# Mutating a minibinder against BolA

The target is the DNA-binding transcriptional regulator BolA from Acetobacteraceae, and the binder is a 91-residue minibinder.

Target sequence: MGKSQMRLNRMKKIVETALAPQEMAIEDESHRHAHHSAVKHAEIGGGETHYRMVIVSQKFMGMNRVQRSRLVHELLREEFTTGLHALALTLKTPEEYESLPKIRP

Starting binder: MKEFMYPIFEKTFKIKEGEFRSDGYFKERDGRKFLVIEHRMREKGEPFFLPAKDMILVKSEKEAIKLAKKLFEEFKEFFLEELEFRKRRRQ

Backbone model:
């Protein structure tokens, strides 16, 4: 199992444990930054630097958008110390998610 | 199915250590109206990256613009917190 699988799996378990999401999608987007990542890969040892996450959790009830972002960044703080550079987050309650057009990969 | 989207908000906050930017779009699909908003941040000397994206149901374009302004200010504070965290971790 390569390093890219390890970080994704760790983050998935952390989010599942903390937020019990009704829906979750995590996607490695390091390739979308390949121009920048090629230079950074030489310096920091490779991929697993940029992820996109969609997390649908009832635990976001009563939290504003920034509070949700702070929570997720804090839950994943250790990953930022070991090579994670950026998270692109979509964080919704089930009610908010059901009111949107279906946007599935 | 009828869908369209166009830009309604952009703002940049720049300091010595980095830059924060939000881009907001008004989207309409099947009679529903949304703010689509993207927040991007970078440290000095780095390309922008996308820290957060959202699509939020709104009643009008006017409401979308007002919400985009509010979110920009709130996420700007988050950006400053993240810059401080990254500064401390380098030491």
């Amino acid at each position: 199992m390569g390093k890219s699988q390890m970080r994704l799996n760790r983050m998935k378990k952390i989010v599942e444990t903390a937020l019990a999401p009704q829906e979750m999608a995590i996607e490695d987007e390091s390739h979308r930054h390949a121009h920048h990542s090629a230079v950074k890969h030489a310096e920091i040892g490779g991929g697993e630097t940029h992820y996109r996450m969609v997390i649908v959790s009832q635990k976001f009830m009563g939290m504003n958008r920034v509070q949700r972002s702070r929570l997720v960044h804090e839950l994943l703080r250790e990953e930022f110390t070991t090579g994670l550079h950026a998270l692109a987050l979509t964080l919704k309650t089930p009610e908010e998610y059901e009111s949107l057009p279906k946007i599935r990969p | 199915m009828k869908e369209f989207m166009y830009p309604i908000f952009e703002k940049t906050f720049k300091i010595k250590e980095g830059e924060f930017r939000s881009d907001g779009y008004f989207k309409e699909r099947d009679g529903r109206k949304f703010l689509v908003i993207e927040h991007r941040m970078r440290e000095k000397g780095e390309p922008f990256f996308l820290p957060a994206k959202d699509m939020i149901l709104v009643k009008s374009e006017k409401e979308a613009i007002k919400l985009a302004k509010k979110l920009f200010e709130e996420f700007k504070e988050f950006f400053l917190e993240e810059l401080e965290f990254r500064k401390r971790r380098r030491q």

The site on BolA combines a helical face, including Arg65, Val66, Ser69, Arg70, His73 and Arg77, with a strand running from Ala86 to Lys92 and a loop carrying Leu100 and Pro101. The binder lays its helix across the helical face and its fourth strand alongside the target strand.

All structures here are computed, so every effect on binding is a prediction rather than a measurement. Each design is built on and compared with the current lead, initially the starting binder.

## Phe78Tyr

Suppose someone swaps in Phe78Tyr. Is that an upgrade for binding? No, it is a predicted downgrade.

Phe78, on the binder's helix, rests against target Arg70 and His73. Tyrosine adds only a hydroxyl, yet the variant cannot be placed reliably. That polar group may be costly to bury here.

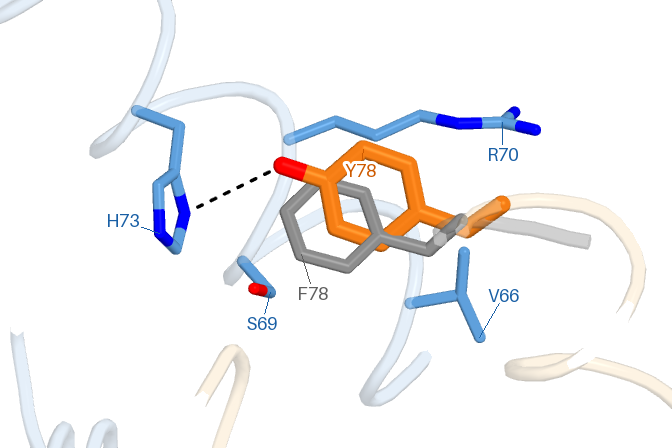
Phe78Tyr, with the old side chain in gray, the new one in orange, and target Val66, Ser69, Arg70 and His73 in blue. These views use one predicted model apiece and draw its polar contacts as dashes; the text counts only contacts that most of the models share.

## Phe75Ile

Is Phe75Ile worth keeping? No, predicted binding declines sharply with it.

One helical turn from position 78, the binder's Phe75 covers target Arg65, Val66 and Ser69. The variant has no dependable pose, but a smaller, branched side chain probably cannot replace that broad ring.

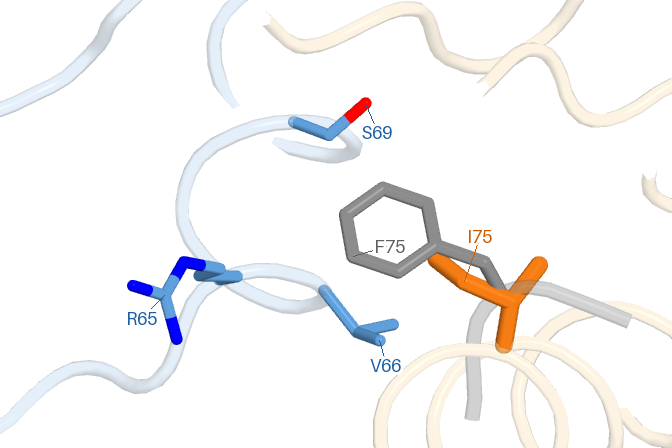
Phe75Ile beside target Arg65, Val66 and Ser69.

## Ile56Arg

Is Ile56Arg expected to increase affinity? No, a large decrease is expected.

Ile56, on the binder's fourth strand, leans on target Arg65. Where the arginine would settle is uncertain, though replacing a compact hydrophobic group with a positive charge beside another arginine plausibly causes repulsion.

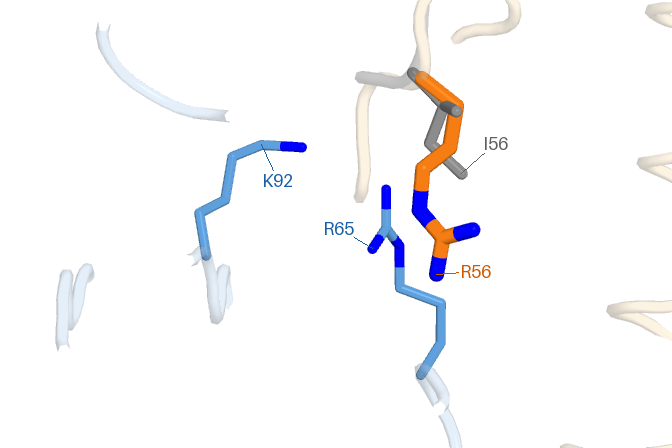
Ile56Arg laid onto the earlier design's pose, with target Arg65 and Lys92.

## Ala52Val/Glu74Ser/Phe78Leu

If Ala52Val/Glu74Ser/Phe78Leu is made, does binding suffer? Yes, it is predicted to suffer.

The binder's Ala52, in the fourth strand, grazes target Ser69, Leu87 and Leu89. On its helix, Glu74 meets target Val66, and Phe78 meets target Arg70 and His73. The smaller helix residues may leave that face poorly covered, but the pose is uncertain and no single mutation can be blamed.

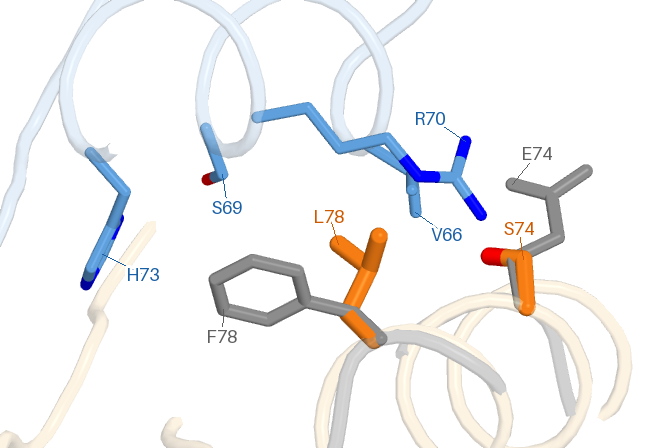
Phe78Leu and Glu74Ser laid onto the earlier design's pose, with target Val66, Ser69, Arg70 and His73.

## Phe78Asp

What does Phe78Asp do to binding? Predicted binding becomes much weaker.

An acid near target Arg70 might look attractive, but no convincing complex emerges. Aspartate likely gives up the ring's packing against target Arg70 and His73 while putting a charge where water has limited access.

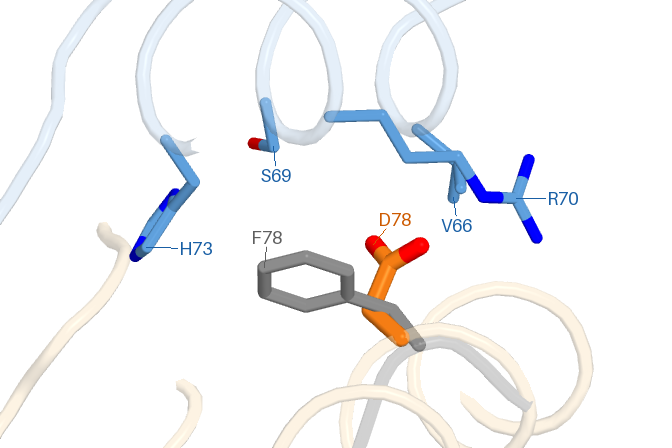
Phe78Asp laid onto the earlier design's pose, with target Val66, Ser69, Arg70 and His73.

## Lys53Leu

Would swapping in Lys53Leu be an upgrade? No, the prediction is more of a wash.

Lys53, in the binder's fourth strand, sits near the like-charged target Arg52 and shares a backbone hydrogen bond with target Leu89. Leucine removes the charge, keeps that bond and adds a backbone hydrogen bond to target Thr90. The backbone may matter more than the side chain here. The starting binder remains the current lead.

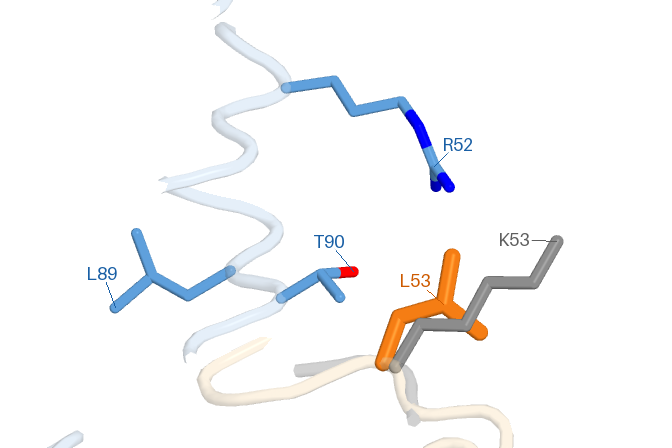
Lys53Leu with target Arg52, Leu89 and Thr90.

## Phe85Glu

Is Phe85Glu worth adopting? Not especially; computed binding barely changes.

Late in the binder's helix, Phe85 lies against target Arg77, and glutamate turns that contact into a salt bridge. Meanwhile, binder Arg89 comes close to the same positive charge, and binder Glu74 loses touch with target Val66. The gains and losses may cancel.

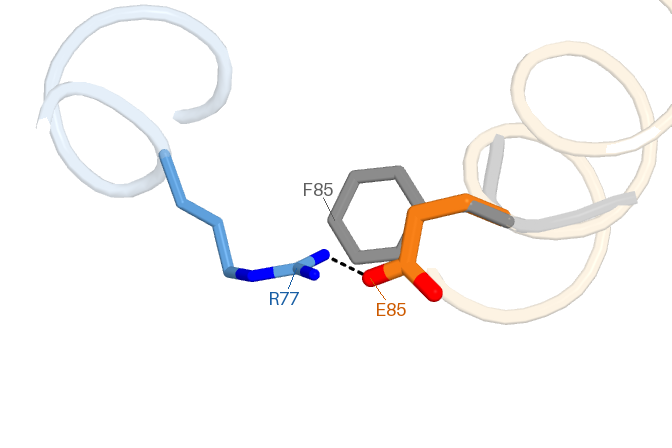
Phe85Glu beside target Arg77, with the old binder laid onto the new pose.

## Arg32Gln/Phe34Tyr/Phe49Asn

Should Arg32Gln/Phe34Tyr/Phe49Asn raise affinity? No, essentially no change is expected.

In the binder's third strand, position 32 loses its hydrogen bond to the backbone of target Ser99, while position 34 keeps target Pro101 but releases Leu100. In the fourth, Phe49 lies against target His85 and Ala86, whereas asparagine only skims Ala86. Binder Leu50 also leaves target Ala88, and binder Phe78 gains target Val66. Either the lost contacts contribute little or the changes offset one another.

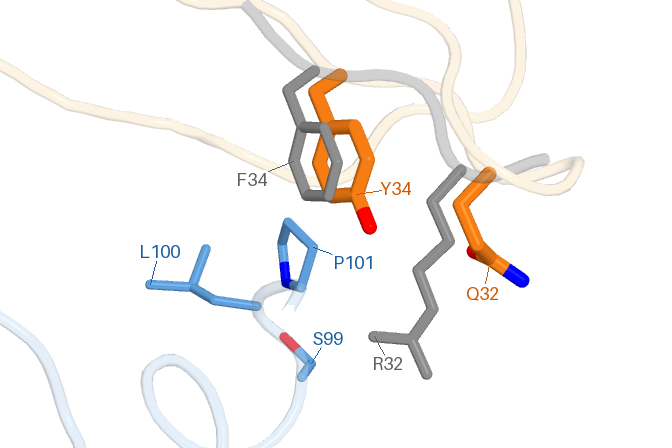
Phe34Tyr and Arg32Gln with target Ser99, Leu100 and Pro101.

## Glu46Asn

Would Glu46Asn hurt binding? No, it is predicted to hold steady.

Neither residue at this binder loop position makes lasting contact with BolA, which may explain the indifference. Nearby, binder Leu50 trades target Ala88 for Phe80 and binder Pro51 gains target Leu87, while some packing against target Ala86 and Pro101 disappears.

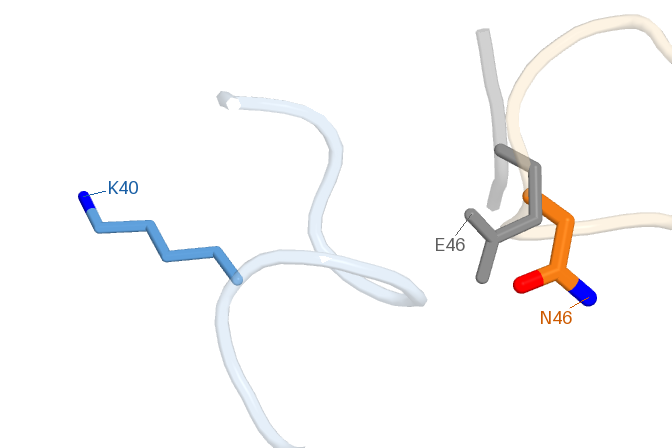
Glu46Asn with target Lys40.

## Phe78Ile

What consequence does Phe78Ile have? Modelled binding becomes weaker.

Isoleucine keeps this helix position hydrophobic, but yields no trustworthy arrangement against target Arg70 and His73. Taken with tyrosine and aspartate, it suggests that phenylalanine's flat shape and nonpolar character both matter.

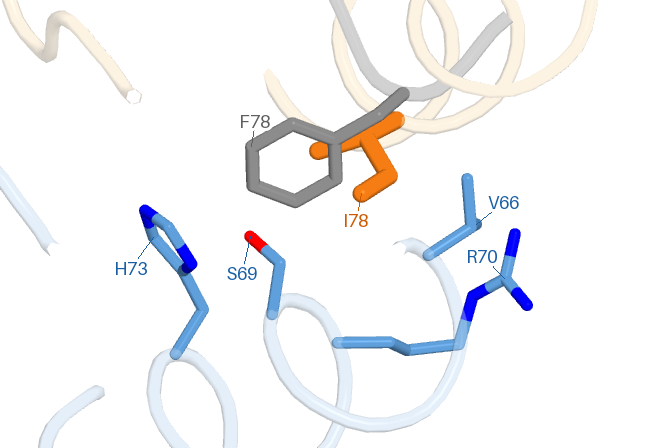
Phe78Ile with target Val66, Ser69, Arg70 and His73.

## Glu74Met

Suppose Glu74Met goes in. Is that an upgrade? No, it is a large predicted downgrade.

Binder Glu74 touches target Val66, so a hydrophobic replacement sounds reasonable. Yet the variant's placement is unresolved. Target Val66 sits near the start of a helix, where a negative charge is often favorable, so losing the acid may be the problem.

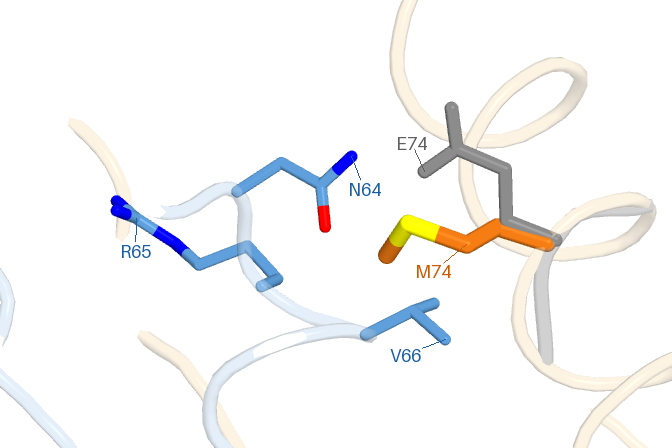
Glu74Met laid onto the earlier design's pose, with target Asn64, Arg65 and Val66.

## Arg29Val/Glu74Asp

Is Arg29Val/Glu74Asp worth keeping? Yes, predicted binding improves, and this becomes the current lead.

Both shorter side chains keep their partners: target Pro101 for Val29 in the binder's second strand, and target Val66 for Asp74. Along the binder's helix, Phe78 gains target Val66, Phe85 reaches target Phe80, and Arg89 hydrogen bonds to that residue's backbone. The helix may seat more snugly, though this design cannot divide the credit between the mutations.

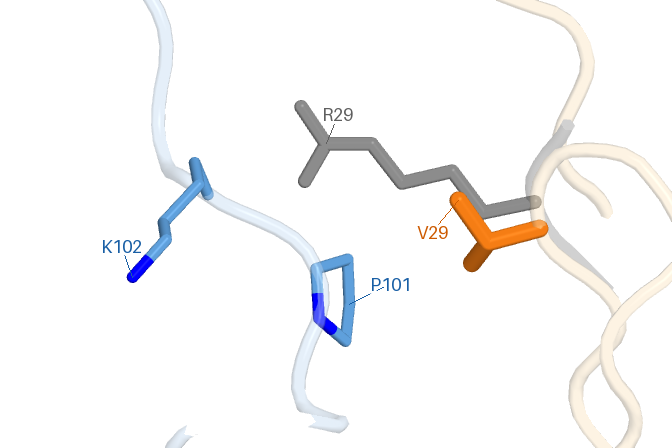
Arg29Val with target Pro101 and Lys102.

## Met1Tyr

Is Met1Tyr expected to increase affinity? Yes, an increase is expected, and Tyr1 joins the current lead.

At the binder's N terminus, methionine only brushes target Lys102, and tyrosine finds no consistent partner. Binder Arg89 also loses its packing with target Thr81. These contacts do not explain the gain.

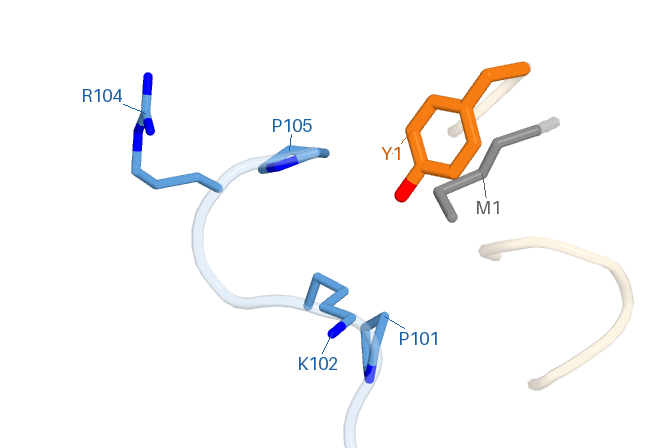
Met1Tyr with target Pro101, Lys102, Arg104 and Pro105.

## Asp74Asn/Phe78Trp

Does binding suffer with Asp74Asn/Phe78Trp? Yes, it is predicted to suffer badly.

In the current lead, both helix positions touch target Val66, and Phe78 also spans target Arg70 and His73. The variant has no reliable binding geometry. The lost charge, the bulkier ring or both could be responsible.

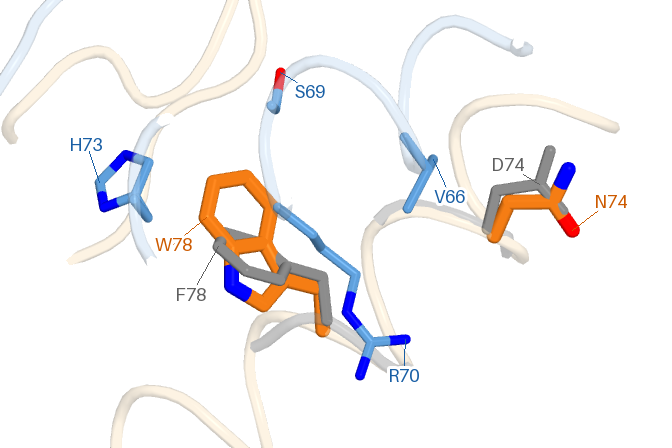
Phe78Trp and Asp74Asn with target Val66, Ser69, Arg70 and His73.

## Arg32Trp/Phe85Tyr

How does Arg32Trp/Phe85Tyr affect binding? Computed binding becomes much weaker.

Binder position 32 exchanges its hydrogen bond to target Ser99 for packing with target Pro101, which binder Met55 no longer touches. Tyr85 keeps target Arg77 but loses Phe80. New contacts, from binder Val29 to target Ile103 and binder Pro51 to target Ser69, apparently do not compensate. Tryptophan may crowd the target loop, or the hydroxyl may disturb the helix's packing.

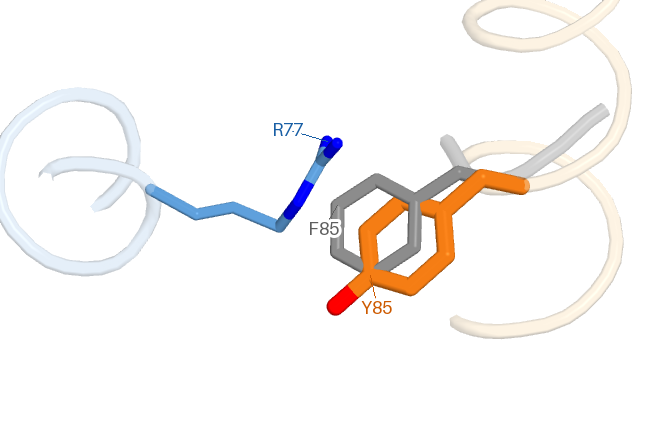
Phe85Tyr beside target Arg77, with the old binder laid onto the new pose.

## Asp74Glu

Would Asp74Glu be an upgrade? No, a downgrade is predicted.

The restored glutamate still touches target Val66, but binder Phe85 loses target Phe80. This isolates position 74: with charge unchanged, the shorter acid is favored, perhaps because it lets the helix settle better farther along.

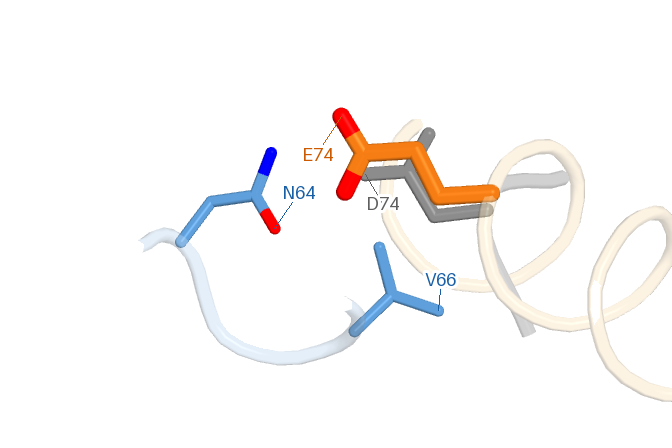
Asp74Glu with target Asn64 and Val66.

## Pro51Leu

Is Pro51Leu worth adopting? Yes, predicted binding improves greatly, and it enters the current lead.

Pro51, in the binder's fourth strand, makes only glancing contact with target Ser69, His73, Leu87 and Leu89. Leucine forms a backbone-to-backbone hydrogen bond with target Leu89. Proline lacks an amide hydrogen and fits strands poorly, so replacing it likely improves the strand pairing. The binder's helix gains contacts too, as Phe78 reaches target Ser69 and Glu82 hydrogen bonds to target His73.

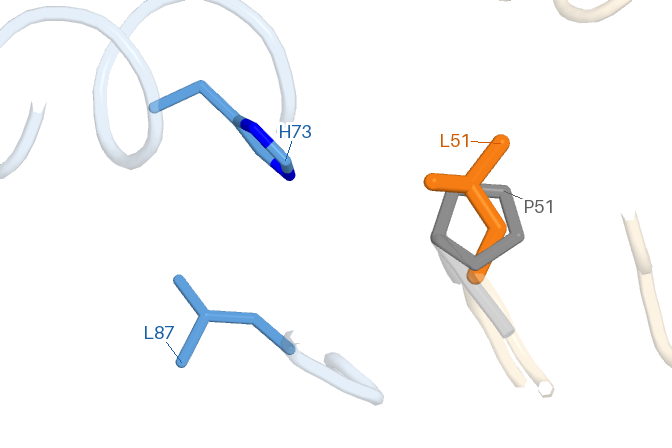
Pro51Leu with target His73 and Leu87.

## Phe48Ala/Glu82Leu/Arg89Leu

Should Phe48Ala/Glu82Leu/Arg89Leu increase affinity? Yes, a rise is expected, and all three carry forward.

On the binder's helix, Leu82 stays against target His73 but gives up glutamate's hydrogen bond to it and the salt bridge to target Arg77. Binder Leu89 replaces a hydrogen bond to the backbone of target Phe80 with packing against Phe80 and Thr81. The binder's loop position 48 merely shifts a faint contact from target His36 to His33. Nonpolar coverage may suit this end of the site, although no mutation is tested alone.

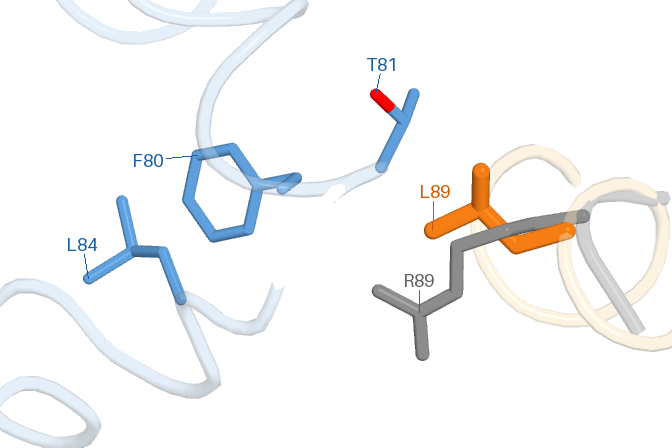
Arg89Leu with target Phe80, Thr81 and Leu84.

## Met55Glu

Would binding suffer with Met55Glu? No, it is predicted to stay about level, and the current lead stands.

This fourth-strand position keeps its backbone hydrogen bond to target Lys92 and its contact with target Leu100, losing only Pro101. As at binder position 53, the backbone may do most of the work.

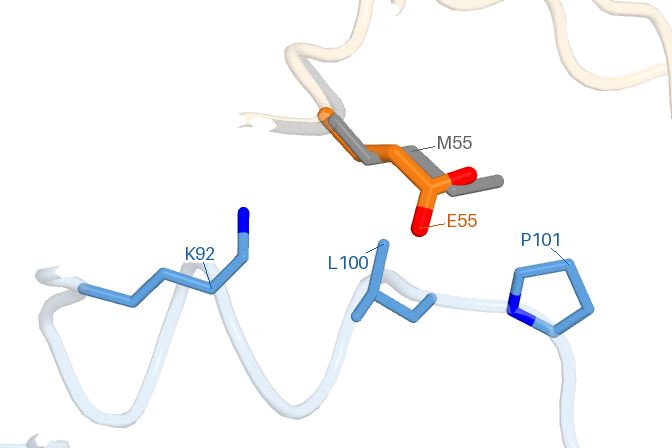
Met55Glu with target Lys92, Leu100 and Pro101.

## Met1Tyr/Arg29Val/Phe48Ala/Pro51Leu/Glu74Asp/Glu82Leu/Arg89Leu

The best design overall carries these seven mutations. It is predicted to bind far better than the starting binder, and its interface is modelled with confidence.

Final binder: YKEFMYPIFEKTFKIKEGEFRSDGYFKEVDGRKFLVIEHRMREKGEPAFLLAKDMILVKSEKEAIKLAKKLFEDFKEFFLELLEFRKRLRQ

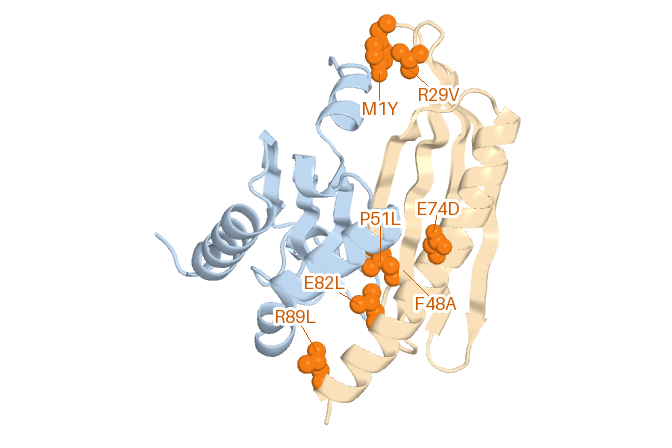
The final complex, with the target in pale blue, the binder in pale orange, and side chains that differ from the start as orange spheres.

## What BolA wants from a binder

The predictions favor phenylalanines at binder positions 75 and 78, covering the target helix from Arg65 to His73. Every design that replaces either fares worse. Beside them, position 74 does best with a short acid. Farther along, the favored combination is Leu82, Phe85 and Leu89, a nonpolar surface facing target His73, Arg77, Phe80 and Thr81.

They also favor a fourth strand that can hydrogen bond through its backbone to target Leu89, Thr90 and Lys92, with leucine rather than proline at binder position 51. The side chains at 53 and 55 tolerate the changes tried. Hydrophobic Ile56 sits against target Arg65, and binder Asp54 forms salt bridges with target Arg65 and Lys92, though its importance is untested.

The predictions argue against arginine at binder position 56, methionine at 74, and tryptophan at 32 combined with tyrosine at 85. Above all, they favor keeping the helix's aromatic anchors intact and the strand's backbone free to pair.